Side-chain changes in a minibinder against an OAA-family lectin domain protein

The target is an OAA-family lectin sugar binding domain-containing protein from the Terrabacteria group, and the sequence here may be just one domain of it.

Target sequence: MSITGRWRITEMEMWDQDAIDLVQPGFIEFGGDGLGQFGFIAVNGELDCRDAARGGRPGVEFSWEGNDDTSPASGRGWAVLNPDGSLDGHIYFHLGDDSSFHAAPFDAEPPRTANSAPGRALGRK

The binder is a helical miniprotein of 93 residues, starting from: MKINEKSAKRLFRYLVGFSEKYEKPSVETMRRFLEVFREVKKGKKPKELIKDDEFLDFMIEGLKDKVKEIEEINEIRAKVLKKVVEILEKLKR

The two are predicted to dock like this:
Amino acid sequence: MSITGRWRITEMEMWDQDAIDLVQPGFIEFGGDGLGQFGFIAVNGELDCRDAARGGRPGVEFSWEGNDDTSPASGRGWAVLNPDGSLDGHIYFHLGDDSSFHAAPFDAEPPRTANSAPGRALGRK
Amino acid sequence: MKINEKSAKRLFRYLVGFSEKYEKPSVETMRRFLEVFREVKKGKKPKELIKDDEFLDFMIEGLKDKVKEIEEINEIRAKVLKKVVEILEKLKR
């Protein structure tokens, strides 16, 4: 089993599901190249990940930068792969709220690794 | 679904742009806004839920104002809100 891929956020301690999915289905995604992203409520973040196994289970620790609505936001977090194929983790806002989360795999093809660059749409450079 | 007052106010601000033009809506209006928004996003037909032209106009204008606030910051959110606006505008025709 691999933590790489796109995960559907199905529970957070701080927010109910209607809030999580306010704009789009809440998600967190790990690209396998140490990069990734998440979106829930009106918060989006880009991840800088490091491998961090926990109790012999695959895991990551990350920092993130992005926006909460129209305001810049950043923080940190972690995630661990459970034996049943689900994900548990935590997201912290810098000087702000924090929440646990639980996630399940999206019904989608695994993301491709390597040479996939997160970022803006076409015309970045 | 019935959201508590604090959550309704927080979520409402994520969907409705700032304007000195609007009177501050009641919490019940905010809840109604959120409910209709979610139903439209799910592809449900809101005709039976929206029989108030004034409310429909409020939704369209509020969402358009939010799009202006966020479109250069978050294209994904802007696209979602624009799609809902498009659906709501078709109800006026």

The target's site is made mostly of loops. It mixes hydrophobic residues (Trp15, Ala19, Leu22, Val23, Ile41, Ala42) with acidic ones (Asp18, Asp21, Asp68, Asp69, Asp97). Nothing here comes from binding measurements; every structure and outcome is predicted. Each variant carries one binder mutation and is compared with the reference, meaning the best design so far.

1. Asn74 to Ala ranks far worse than the starting design. Asn74 sits in a binder loop and hydrogen bonds to target Asn44. Alanine has no side-chain group that can do this, and the variant has no reliable placement on the target. The missing bond may be responsible, though a change in the loop's shape could also contribute.

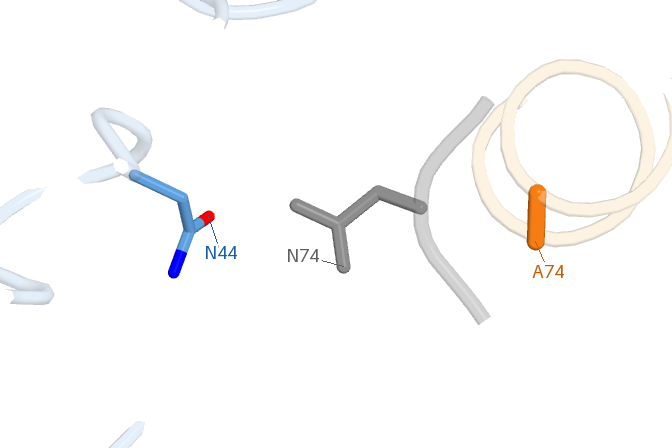
Binder Asn74 to Ala beside target Asn44, overlaid on the reference pose, with the old side chain gray, the new one orange and the target residue blue. The close-ups each come from a single predicted structure, whose polar contacts are dashed; the text goes by what most predictions agree on, which may be fewer bonds.

2. Changing Lys41 to Tyr in helix 2 also gives a far worse ranking. The lysine hydrogen bonds to the backbone of target Leu22 and rests against Val23, whereas the tyrosine variant finds no convincing pose. A rigid ring probably cannot deliver its hydrogen-bond donor to the spot that a flexible chain reaches.

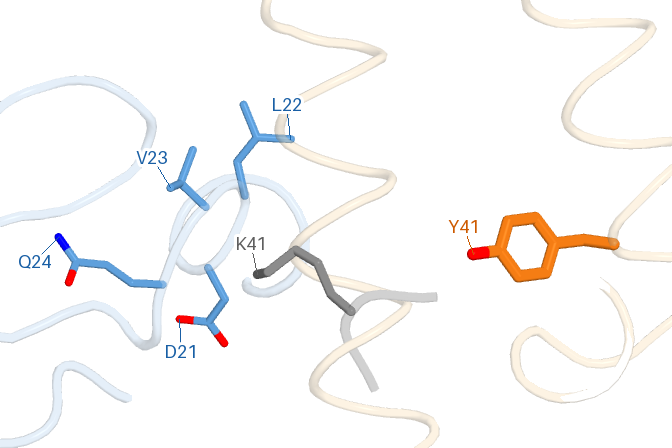
Binder Lys41 to Tyr on the reference pose, with target Asp21, Leu22, Val23 and Gln24.

3. Arg38 to Ile, also in helix 2, ranks better and becomes the reference. Arginine lies against target Asp18 and forms a salt bridge with it; isoleucine keeps the contact without the charge pairing. Meanwhile, binder Glu69 comes to touch target Thr70 and approaches target Asp69, a like charge. These contacts do not readily explain the gain, but they suggest this salt bridge is dispensable.

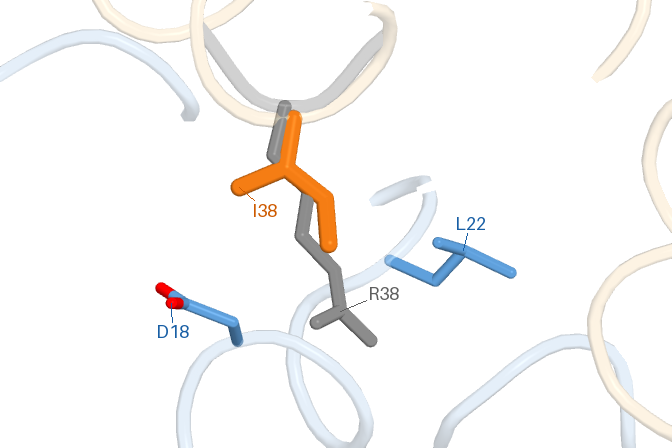
Binder Arg38 to Ile near target Asp18 and Leu22, with the old binder overlaid on the new pose.

4. With Lys79 to Leu in helix 5, the ranking is essentially unchanged. Neither side chain keeps a consistent contact with the target, which fits a position that matters little to the interface. The reference keeps its lysine.

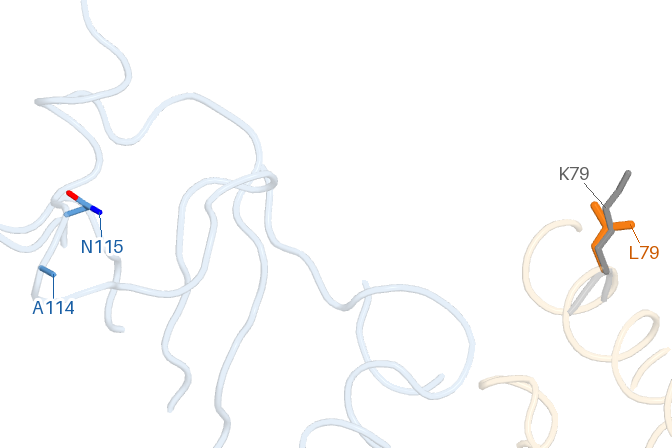
Binder Lys79 to Leu, with target Ala114 and Asn115.

5. The Leu81 to Tyr variant ranks better, and the mutation is carried forward alongside Ile38. Both side chains at this helix 5 position only graze target Val23, and elsewhere binder Glu69 loses its contact with target Thr70. The interface offers no clear reason for the improvement.

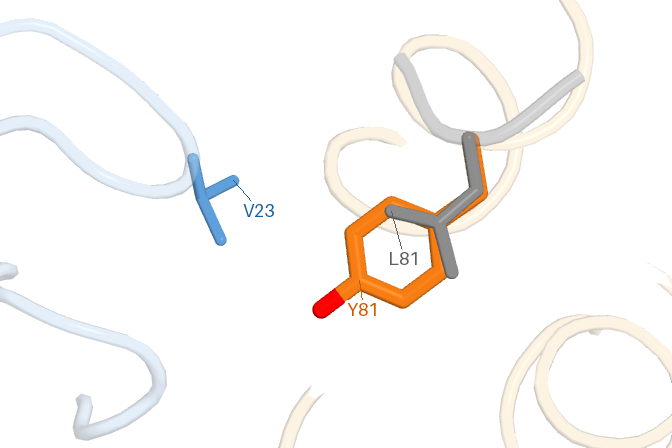
Binder Leu81 to Tyr next to target Val23.

6. Mutating Arg10 to Asp in helix 1 makes the design rank far worse. In the reference, the arginine lies against target Trp15 and pairs with Asp97. With aspartate, the binder cannot be placed with any certainty. The likely problem is that a short, negative side chain gives up the reach to the tryptophan while facing an acidic surface.

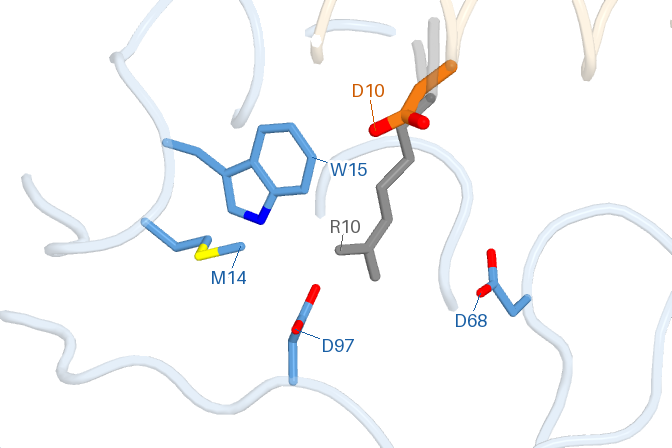
Binder Arg10 to Asp on the reference pose, with target Met14, Trp15, Asp68 and Asp97.

7. One residue along, Leu11 to Ala ranks much worse. Leucine nestles against target Trp15 and Ala19, while alanine makes no lasting contact. A lone methyl group appears too small to cover this hydrophobic patch.

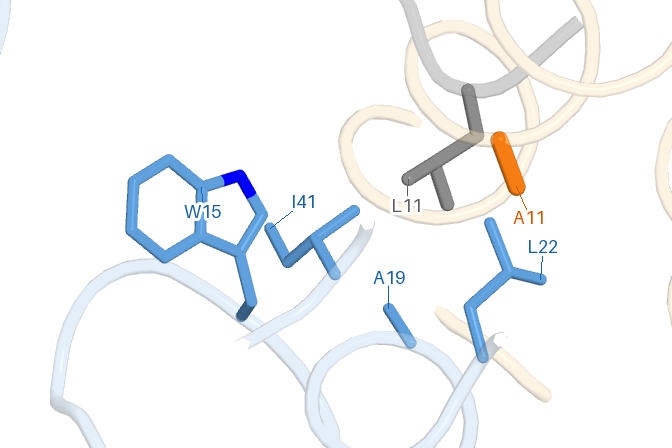
Binder Leu11 to Ala, with target Trp15, Ala19, Leu22 and Ile41.

8. Leu11 to Asp also ranks far worse. In place of leucine's contacts with target Trp15 and Ala19, there is no dependable pose at all. Aspartate is branched like leucine, but burying its charge is costly. Together with the alanine result, this suggests the position needs both bulk and nonpolar character.

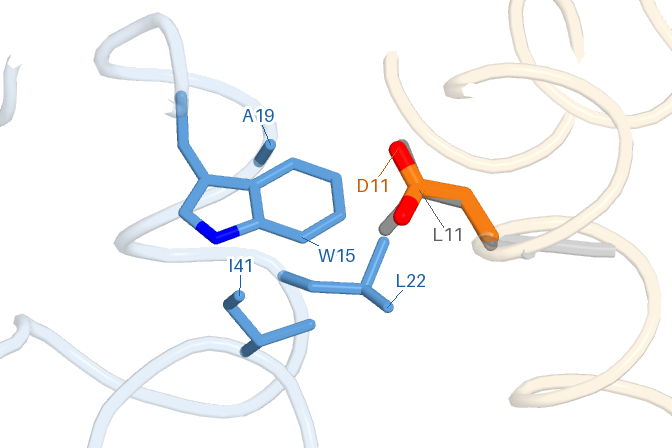
Binder Leu11 to Asp on the reference pose, with target Trp15, Ala19, Leu22 and Ile41.

9. Leu34 to Phe in helix 2 ranks better, joining Ile38 and Tyr81 in the reference. Leucine has no regular contact with the target, but phenylalanine reaches target Asp18, Ala19 and Leu22. Binder Met1 loses its contact with target Asp18 in the process. The larger ring plausibly fills space that leucine leaves open, extending the nonpolar interface.

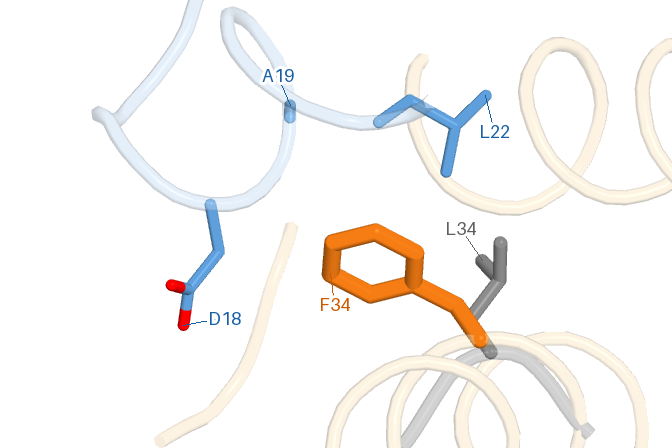
Binder Leu34 to Phe near target Asp18, Ala19 and Leu22, with the old binder overlaid on the new pose.

10. After the change of Met59 to Leu in helix 4, the design ranks far worse. The methionine has no persistent target contact, yet the variant lacks a well-defined pose, so direct contacts cannot account for the result. One possibility is that branched leucine fits the binder's own structure less well.

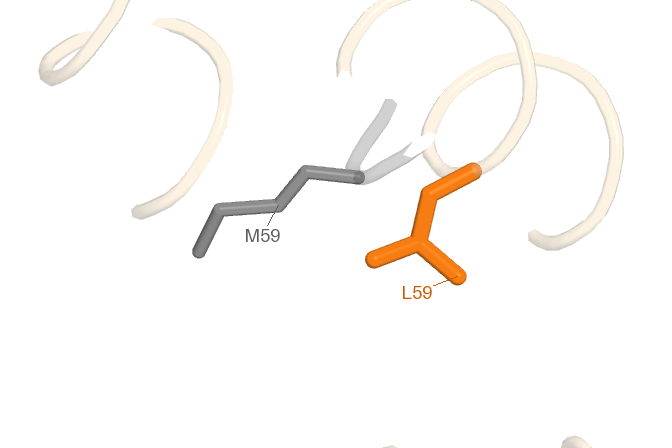
Binder Met59 to Leu on the reference pose, with no target residue near enough to draw.

11. Val80 to Leu in helix 5 ranks much worse. Both residues touch target Val23, but with leucine, binder Arg77 no longer rests against target Asp69, and binder Ser7 leaves target Trp15. The extra carbon may crowd a snug spot and disturb the fit elsewhere.

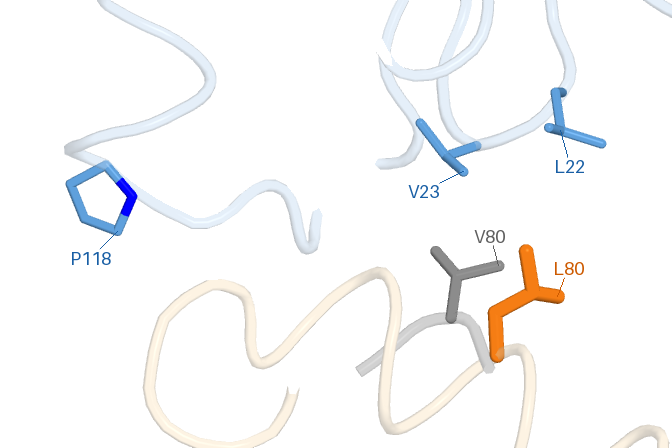
Binder Val80 to Leu, with target Leu22, Val23 and Pro118.

12. On the same helix, Arg77 to Leu brings a far worse ranking. Arginine stretches across target Val23, Ala42 and Asp69, forming a salt bridge with the last. Leucine keeps only Val23, and the binder shifts. Helix 1 picks up contacts with target Met14, Ile41 and the Asp16 backbone, but binder Ser7 and Leu11 leave target Trp15, and binder Lys6 loses its salt bridge to target Asp97. Arginine's length and charge seem to help set the binder's orientation.

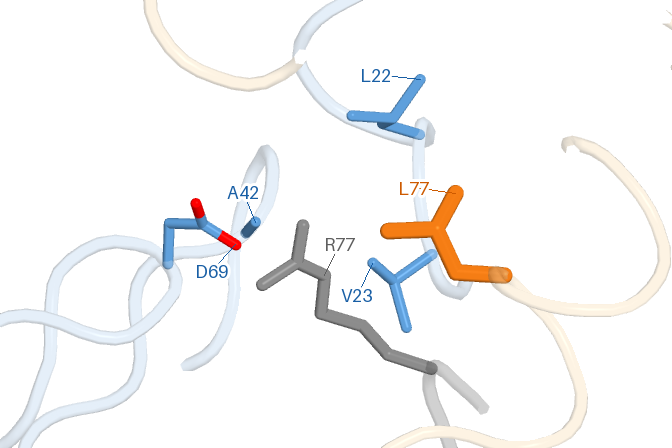
Binder Arg77 to Leu, with target Leu22, Val23, Ala42 and Asp69.

13. Tyr14 to Arg in helix 1 ranks far worse. Tyrosine contacts target Ile41, Ala42, Asp68 and Asp69 and hydrogen bonds to Asp68. Arginine keeps Ala42 and Asp69 and forms a salt bridge with Asp68, but loses Ile41. Binder Leu11 and Lys41 gain packing against target Ala19 and Leu22, respectively, while binder Lys6 and Ser7 lose target Asp97 and Trp15. A new charge pair apparently cannot replace the fit of the aromatic ring.

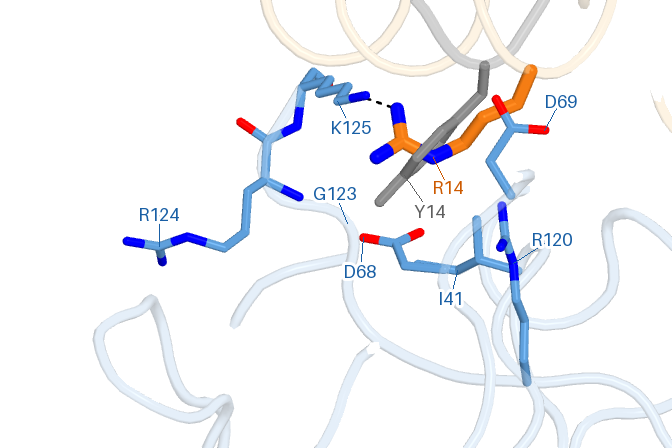
Binder Tyr14 to Arg, with target residues including Ile41, Asp68, Asp69 and Arg120.

14. Lys41 to Arg ranks about level with the reference, so lysine stays. Both side chains hydrogen bond to the backbone of target Asp21 and Leu22, and arginine also touches Val23. Unlike tyrosine, arginine shares lysine's flexibility and positive tip, which is probably why it can stand in.

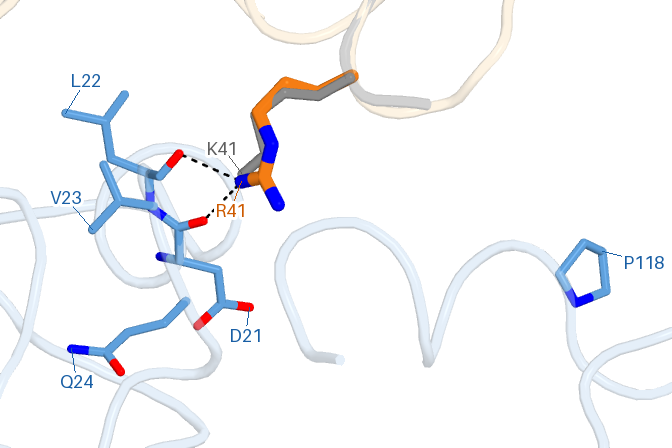
Binder Lys41 to Arg, with target Asp21, Leu22, Val23, Gln24 and Pro118.

15. With Lys41 to Val, the design ranks much worse. Valine loses both hydrogen bonds to the target backbone and offers no stable contact in return. Binder Arg77 also loses its packing against target Asp69. All three substitutions here point to a need for a long, flexible hydrogen-bond donor.

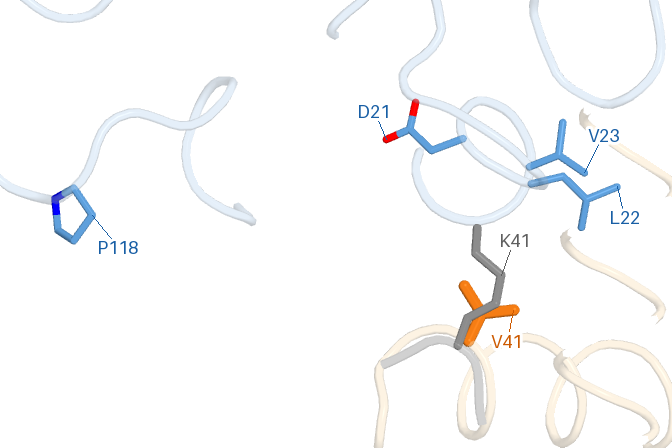
Binder Lys41 to Val, with target Asp21, Leu22, Val23 and Pro118.

16. Lys83 to Leu in helix 5 ranks far worse. Lysine leans on target Leu122, a contact leucine does not maintain. Binder Asn4 and Ser7 gain hydrogen bonds to target Asp16, and binder Lys6 trades its salt bridge with target Asp97 for contact with Met14. Binder Ser7 and Leu11 also leave target Trp15. This resembles the rearrangement with Arg77 to Leu, so part of the cost may lie away from the mutation.

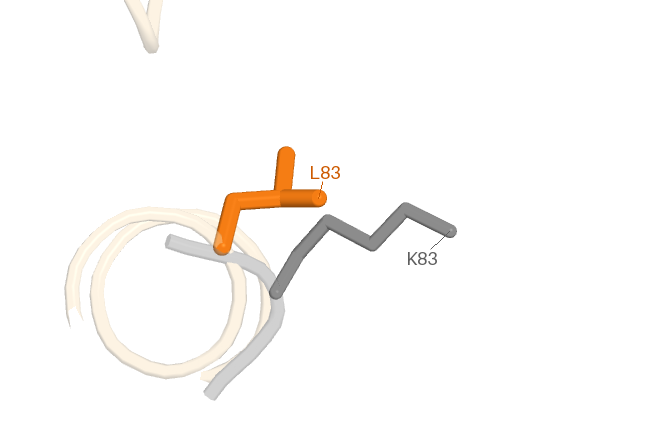
Binder Lys83 to Leu, with the old binder overlaid on the new pose and no target residue near enough to draw.

The best design overall is variant 9, which combines Arg38 to Ile, Leu81 to Tyr and Leu34 to Phe. It ranks far better than the starting design, and its interface is predicted with confidence.

Final sequence: MKINEKSAKRLFRYLVGFSEKYEKPSVETMRRFFEVFIEVKKGKKPKELIKDDEFLDFMIEGLKDKVKEIEEINEIRAKVYKKVVEILEKLKR

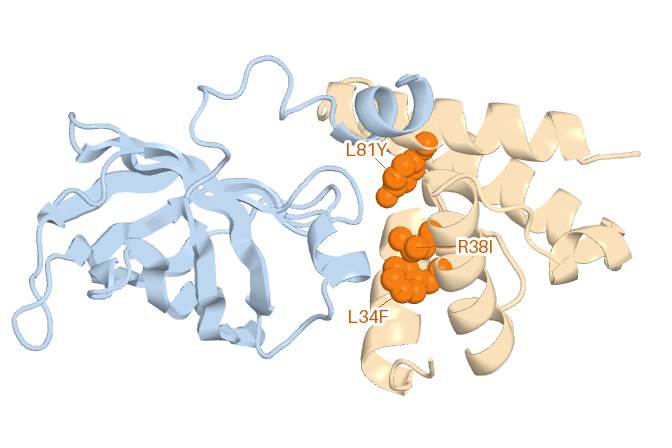
The final complex, with the target pale blue, the binder pale orange and the side chains that differ from the start as orange spheres.

For this target, the predictions favor close nonpolar cover of the hydrophobic residues. Binder Leu11 meets target Trp15 and Ile41, and the ring of binder Tyr14 covers target Ile41 and Ala42, with a hydrogen bond to Asp68. Binder Phe34 joins Leu15 and Phe37 around target Leu22, while compact binder Val80 suits target Val23. Binder Ile38 and Tyr81 are also preferred, for less obvious reasons.

Around that patch, the predictions favor long, positive binder side chains: Arg10 for target Asp68 and Asp97, Arg77 for target Asp69, Lys41 or Arg41 for the target backbone at Asp21 and Leu22, and Lys83 against target Leu122. They also favor keeping binder Met59 and Asn74, although neither has a consistent target contact in the final model. They argue against aspartate at binder positions 10 and 11, shrinking Leu11, enlarging Val80, trading the Tyr14 ring for a salt bridge, and replacing Lys41, Arg77 or Lys83 with shorter hydrophobic residues.